# Fitting a minibinder to a HAD hydrolase-like protein

A protein surface that mixes greasy side chains with charged ones poses a chemical problem. Covering nonpolar atoms releases ordered water, but covering a charge is costly unless a partner replaces the water it loses. A 63-residue minibinder faced such a surface on a HAD hydrolase-like protein from Candidatus Avoscillospira.

Target sequence: MLRYPCLVLDHDDTTVDSTRAVNYPQFCEAMARFRPQMEISEAQFFRYCFDPGFYGMCEQVLRYTPEEMEAHVAMWKEYHKTHHPQFFPGIPEILRRQRAEGGRYCVVSHSEADVILAAYDRAGVPRPDLVLGAEQPPEHRKPAPWPLQEIMRRFSLEAKDLLMVDDMPHGGVMARAVGVDFACAGWYGMLPDIEENMRRQCDFFFSTVEAFARFLFGDENAIAE

Starting binder: MKKEEILKNLKNPEIRKRFEELFKKAIEKGLSEEEIKKVYDDFGEFPGQLDLFLAQLEIEINK

Predicted complex (target, then binder):
Amino acid sequence: MLRYPCLVLDHDDTTVDSTRAVNYPQFCEAMARFRPQMEISEAQFFRYCFDPGFYGMCEQVLRYTPEEMEAHVAMWKEYHKTHHPQFFPGIPEILRRQRAEGGRYCVVSHSEADVILAAYDRAGVPRPDLVLGAEQPPEHRKPAPWPLQEIMRRFSLEAKDLLMVDDMPHGGVMARAVGVDFACAGWYGMLPDIEENMRRQCDFFFSTVEAFARFLFGDENAIAE
Amino acid sequence: MKKEEILKNLKNPEIRKRFEELFKKAIEKGLSEEEIKKVYDDFGEFPGQLDLFLAQLEIEINK
């Protein structure tokens, strides 16, 4: 009945709208303080977050001193105490339907497990069956295959039962290592060149949550409501 | 030479050294230079993802 008995989900920019809704607005506040003469558009920010990543951007593009880096991180931490990303529209409905039809969902993320669980609780979405986050030792984090191996072992599942869902290539490398299908979450507003790259790396690509729901559940769409 | 095309873009000495090791193993396993280049092309467009290229190449070697 279910296309995949177990969904394995990234968190940031896959289930919750982290970059556009929280990280970019916070970044704009920091730029007003540290680099008021620079203007980095939302599109440029997404690109830098993809490559070379936030810390790489700060070092290579913003040319932060260590002191500026520390100050920005402090601003970021303070901002996140009161600004939390919301689930993308339609994702809660997918997760509720997955569970209601007897399936599972787990989270594998570079975010801390307690932050992830709080986001599920805040949104009223049932907690994942397992969350493997940044608290795990480095060898147990994507792109290492261990998170998928642990999920399969704990729930007595085979690779064909899992779908890895992620907006970044780390999930793809992890999934390929153990023969798990990789669905790329392209609904956060993925830039065309990044999308072209990600389409070469994934088994399935979805530009919208609606398309993802149709894929998982057939013609019926949990978010068509 | 696909190897040399890739090497030109690997500026970090540690990444270059690891690539040379993995390239040798890949050839020994029977991967073609074209197959190795295809793996590189998925990641090499974005220099910050060269560690993922190496991780993926190692996966292909161990298949």

All structures and outcomes here were computed, and none was measured in an assay. Each mutant was built from the best design so far, called the reference, and compared with it. Edits always refer to the binder, which initially met the target through helix 3, helix 4 and the loop between them.

## 1. Positions 41, 42, 49 and 56

Together, D41P, D42S, Q49S and Q56L were predicted to destabilize the complex greatly. In the reference, binder D42 formed a salt bridge with target R200, while binder Q49 and Q56 hydrogen-bonded to the target's F50 backbone and R176, respectively. The mutant could not be placed reliably. Lost polar contacts or a helix strained by proline might have been responsible.

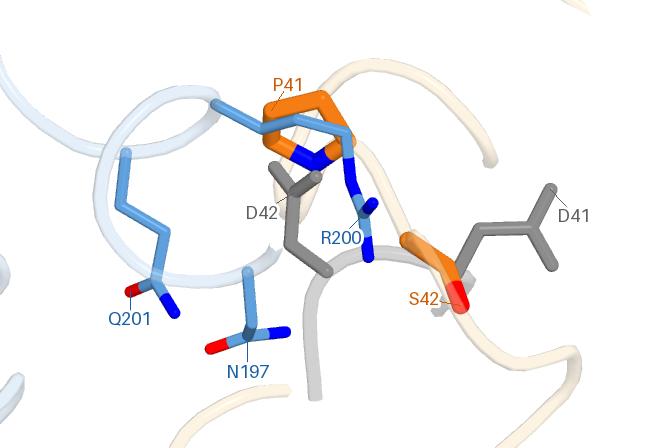
D42S and D41P, overlaid on the earlier pose near target N197, R200 and Q201, with old side chains gray, new ones orange and target residues blue. These views use one predicted model apiece and draw its polar contacts as dashes; some don't hold up in repeat predictions, and the text doesn't count them.

## 2. Positions 43, 46 and 56

For the F43S, F46L and Q56E mutant, binding probably deteriorated. Binder F43 had rested against target V173 and Q201, whereas the small serine found no lasting partner. Binder L46 kept target F50 and D51 but traded N197 for P169. Binder E56 made a salt bridge with target R176, although the bridge from binder D42 to target R200 disappeared. The new charge pair apparently could not offset the losses, which included both aromatic rings.

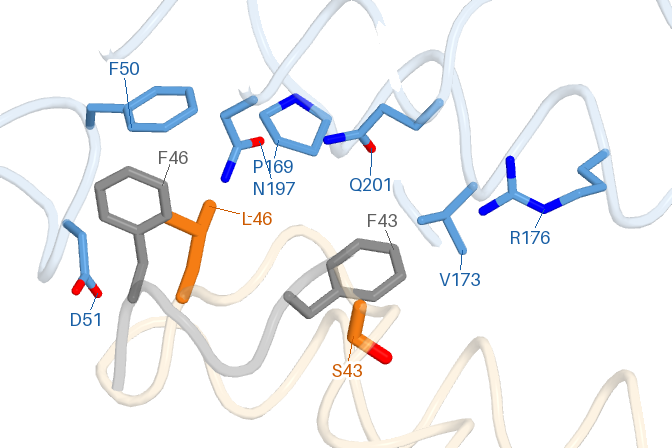
F46L and F43S among target F50, D51, P169, V173, N197 and Q201.

## 3. Positions 41, 46, 47 and 55

The combination of D41L, F46V, P47V and A55N was likely a major setback. Binder F46 had lain against target F50, D51 and N197, while the other edited residues only grazed the target. No dependable bound structure emerged. Valine's short reach was one plausible cause, and removing proline may also have loosened the loop.

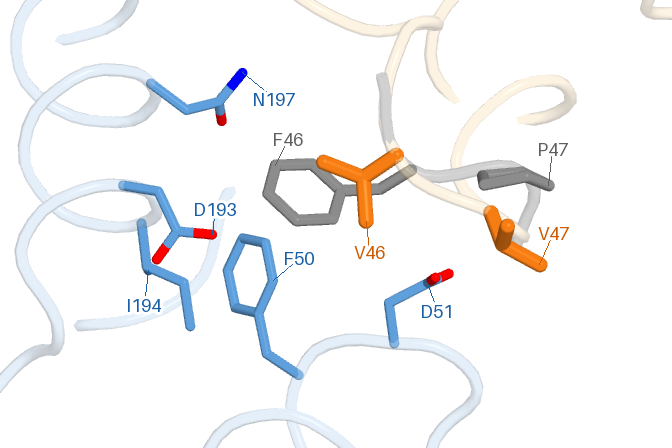
F46V and P47V, overlaid on the earlier pose near target F50, D51, I194 and N197.

## 4. Position 15

Relative to the reference, I15Q seemed to favor complex formation in the prediction. This helix 2 position had no persistent contact with the target as either isoleucine or glutamine, so the contacts did not explain the gain. The mutant became the reference.

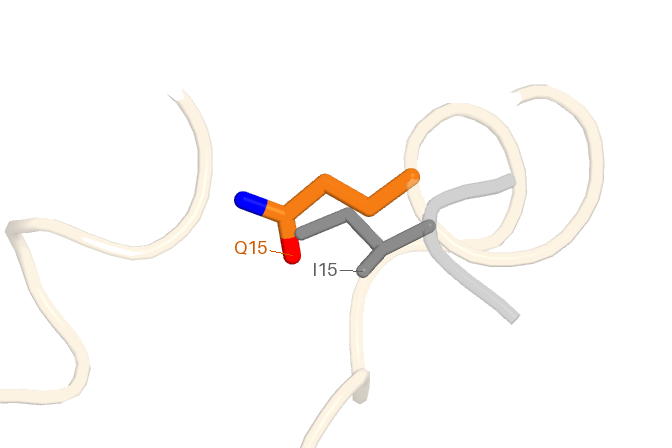
I15Q, with no target residue near enough to be drawn.

## 5. Positions 43, 46 and 52

F43N, F46L and L52I rendered the binder much less potent in the model. Binder L52 had nestled among target P143, P169, H170 and V173. Isoleucine is equally greasy but branches closer to the backbone, so it may have fitted differently. With both phenylalanines also replaced and the binding geometry unresolved, no single edit could be blamed.

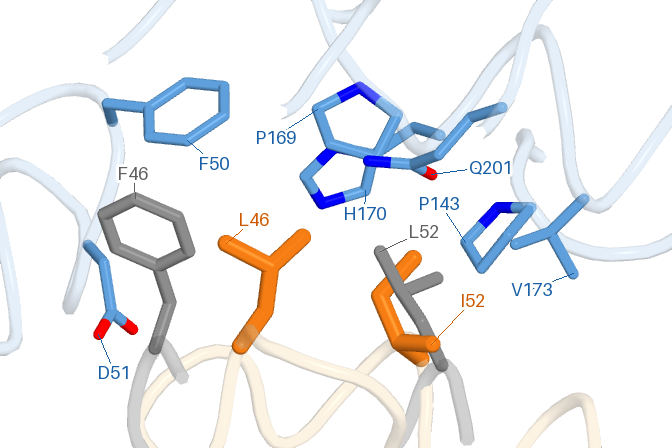
F46L and L52I near target F50, D51, P143, P169, H170 and V173.

## 6. Positions 43 and 46

F43L with F46H was predicted to destabilize the complex severely. The binder's phenylalanines had covered target V173 and Q201 from position 43, and F50, D51, I194 and N197 from position 46. The mutant had no trustworthy placement. Leucine lacks a flat face and histidine is smaller and more polar, which suggested that at least one position needed a broad nonpolar ring.

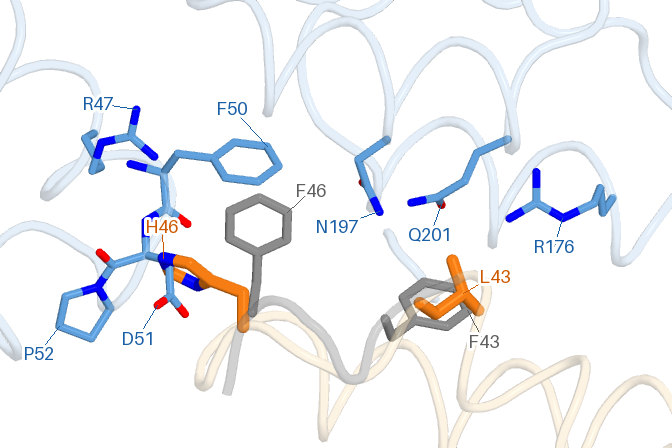
F46H and F43L, overlaid on the earlier pose near target F50, D51, N197 and Q201.

## 7. Positions 42, 48 and 56

For the D42N, G48S and Q56M mutant, binding probably improved. Binder N42 preserved the backbone hydrogen bonds to target N197 and Q201. Binder S48 kept glycine's backbone bond to target D51, added another hydrogen bond to it and touched target P52. Serine's small hydroxyl is a natural partner for a carboxylate.

Binder M56 gave up a hydrogen bond to target R176 and instead lay against that residue and V173, while binder E60 gained a salt bridge with R176. Arginine's hydrocarbon stem and charged tip can accommodate such different partners. All three edits were carried forward, their separate contributions unknown.

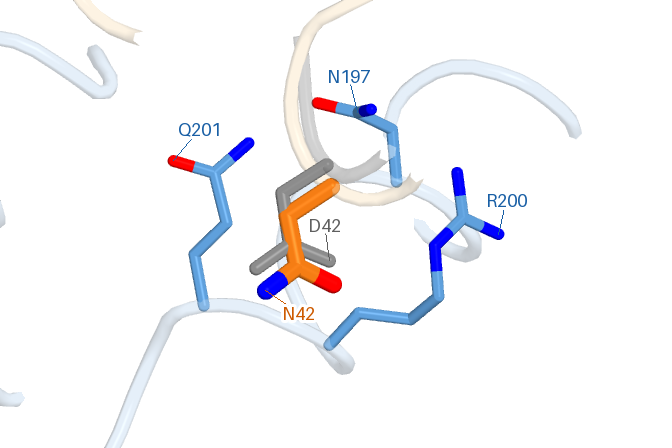
D42N beside target N197, R200 and Q201.

## 8. Positions 42, 43, 45 and 52

The set N42V, F43K, E45Q and L52D was likely a setback. Binder V42 leaned on target R200 and Q201, and binder Q45 exchanged a salt bridge with R200 for a hydrogen bond to N197. Binder K43 and D52 hydrogen-bonded to target Q201 and H170, respectively, but K43 lost target V173 and D52 lost P143 and P169. The new bonds seemed poor compensation for that nonpolar coverage.

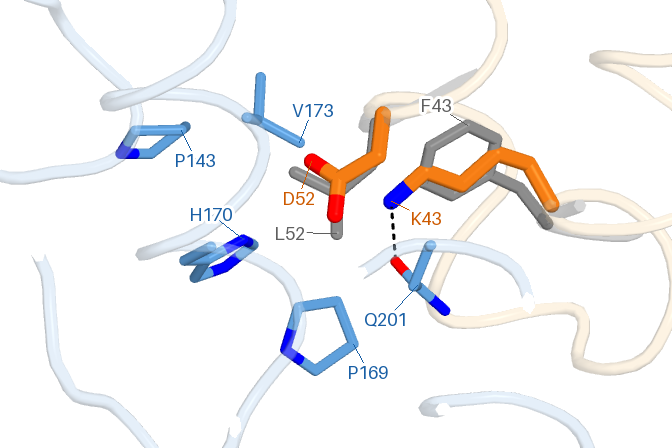
L52D and F43K near target P143, P169, H170, V173 and Q201.

## 9. Positions 43, 46, 52 and 60

Relative to the reference, F43R, F46Y, L52M and E60D seemed to disfavor the modelled complex strongly. No credible arrangement was found, leaving the new contacts unknown. Three of these edits looked conservative, yet tyrosine adds a hydroxyl, methionine lacks leucine's branching, and aspartate would have less reach toward target R176. Arginine also put a charge where a ring had covered target V173.

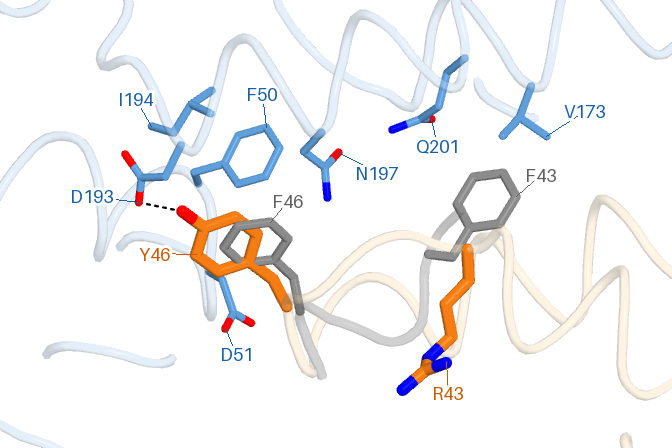
F46Y and F43R near target F50, D51, V173, D193, N197 and Q201.

## 10. Positions 49 and 55

Q49L and A55I rendered the binder more potent, according to the prediction. Binder Q49 had touched target P169 and hydrogen-bonded to N197 and Q201. Leucine surrendered those bonds and settled against target F50 and P169. In helix 4, isoleucine made firm contact with target V173, which alanine had only skimmed. Added nonpolar burial plausibly outweighed the lost bonds, and both edits joined the reference.

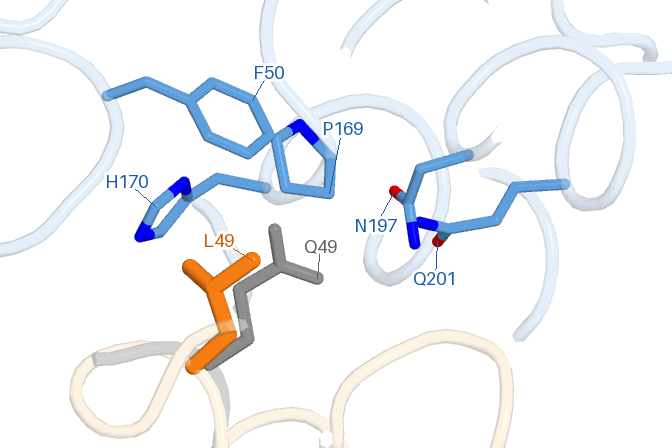
Q49L among target F50, P169, H170, N197 and Q201.

## 11. Positions 41, 46, 49 and 59

D41Y, F46L, L49I and I59Y were predicted to destabilize the complex sharply. Binder Y41 lost a backbone hydrogen bond to target R200, L46 lost target N197, and I49 lost target P169. Binder Y59 left target R176 and reached P145, V173 and the backbone of P143. Binder N42 and E45 also lost contacts, suggesting that the helix 3 side of the interface had shifted.

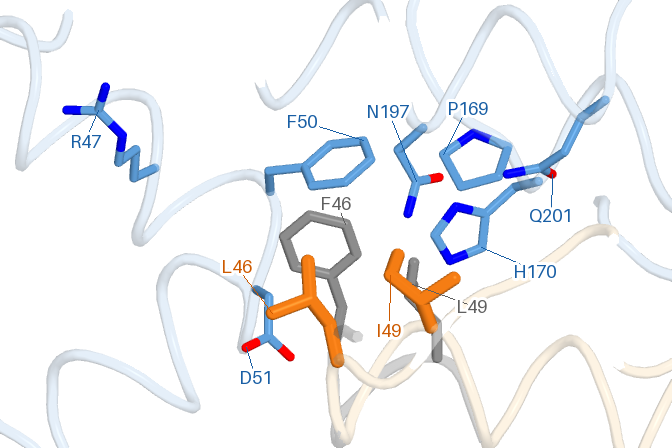
F46L and L49I near target F50, D51, P169, H170 and N197.

## 12. Positions 52 and 59

For the L52A and I59H mutant, binding probably deteriorated greatly. Binder A52 only brushed target V173 and no longer reached P143, P169 or H170. Binder H59 retained target A177 but lost R176. Leaving leucine's space empty was a plausible cause, though histidine's share could not be separated.

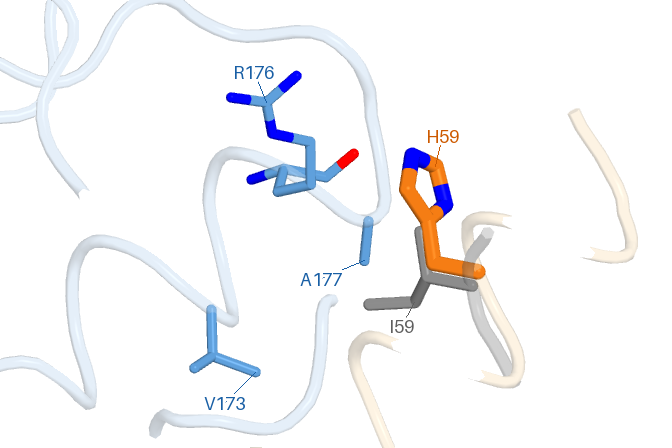
I59H beside target V173, R176 and A177.

## 13. Positions 45, 46, 52 and 60

The combination of E45R, F46H, L52I and E60M was likely a large setback. Binder E45 and E60 had paired with target R200 and R176, respectively, and neither replacement could form those salt bridges. Binder F46 and L52 changed at the same time, and the docking was too uncertain to distinguish charge effects from poor fit.

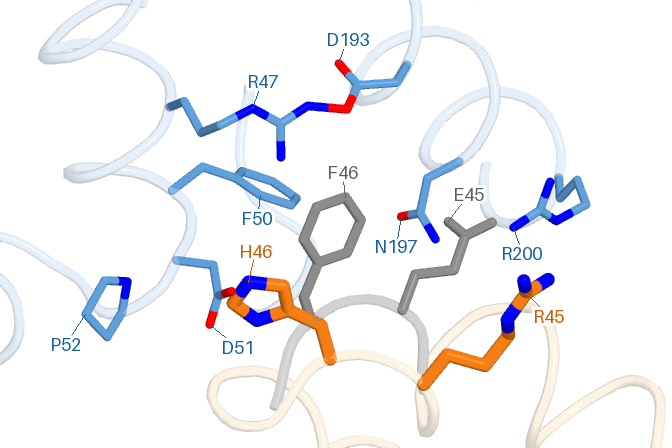
F46H and E45R, overlaid on the earlier pose near target F50, D51, N197 and R200.

## 14. Positions 31, 42, 45 and 63

Relative to the reference, L31M, N42L, E45P and K63Q seemed to favor the modelled complex. Binder L42 kept the backbone bond to target N197, lost the one to Q201, and lay against R200 and Q201. Binder P45 gave up the salt bridge with target R200, but may have stiffened the loop. K63Q removed a positive charge near target R176, presumably easing repulsion, while position 31 stayed out of steady contact. All four edits were kept.

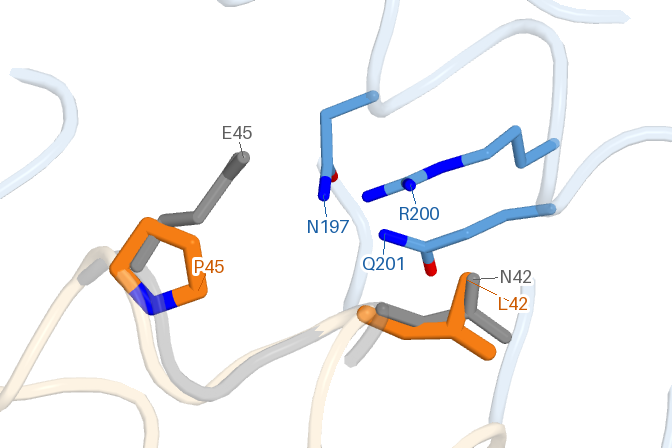
N42L and E45P near target N197, R200 and Q201.

## 15. Positions 46, 52 and 56

F46Y, L52K and M56F rendered the binder far less potent in the prediction. Binder Y46 gained a hydrogen bond to target D193 but lost I194. Binder K52 hydrogen-bonded to target H170 while abandoning P143 and P169, much as aspartate had. Binder F56 kept methionine's partners. Once more, polar bonds appeared unable to replace nonpolar contact.

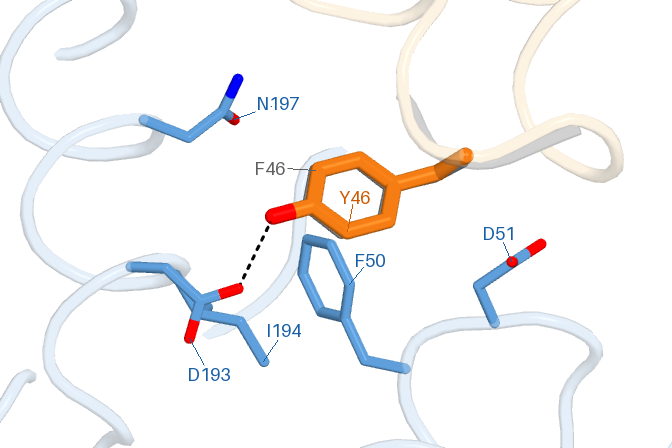
F46Y among target F50, D51, D193, I194 and N197.

## What the predictions favored

The best design was mutant 14, whose interface was modelled with confidence and whose predicted binding far surpassed the start. It carried I15Q, L31M, D42L, E45P, G48S, Q49L, A55I, Q56M and K63Q.

Final binder: MKKEEILKNLKNPEQRKRFEELFKKAIEKGMSEEEIKKVYDLFGPFPSLLDLFLIMLEIEINQ

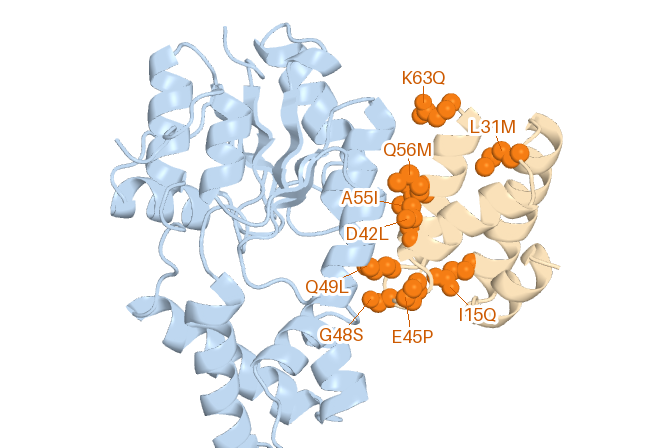
The final complex, with the target pale blue, the binder pale orange and side chains differing from the start as orange spheres.

The predictions favored a nonpolar core of binder F43 against target V173 and Q201, F46 against target F50, D51, I194 and N197, and L52 among target P143, P169, H170 and V173. Every mutant that altered one of these binder residues fared worse, although none was changed alone.

Around that core, the preferred designs used aliphatic side chains: binder L42 beside target R200 and Q201, L49 on target F50, and I55, M56 and I59 along target V173, R176 and A177. Polar links ran from the binder backbone at 42 to target N197, from the small S48 to target D51, and from the acidic E60 to target R176. A salt bridge to target R200 appeared dispensable.

The predictions argued for avoiding a positive charge near target R176, rings at binder position 59, and smaller, more polar or differently shaped replacements at binder positions 43, 46 and 52, even when these offered a new hydrogen bond.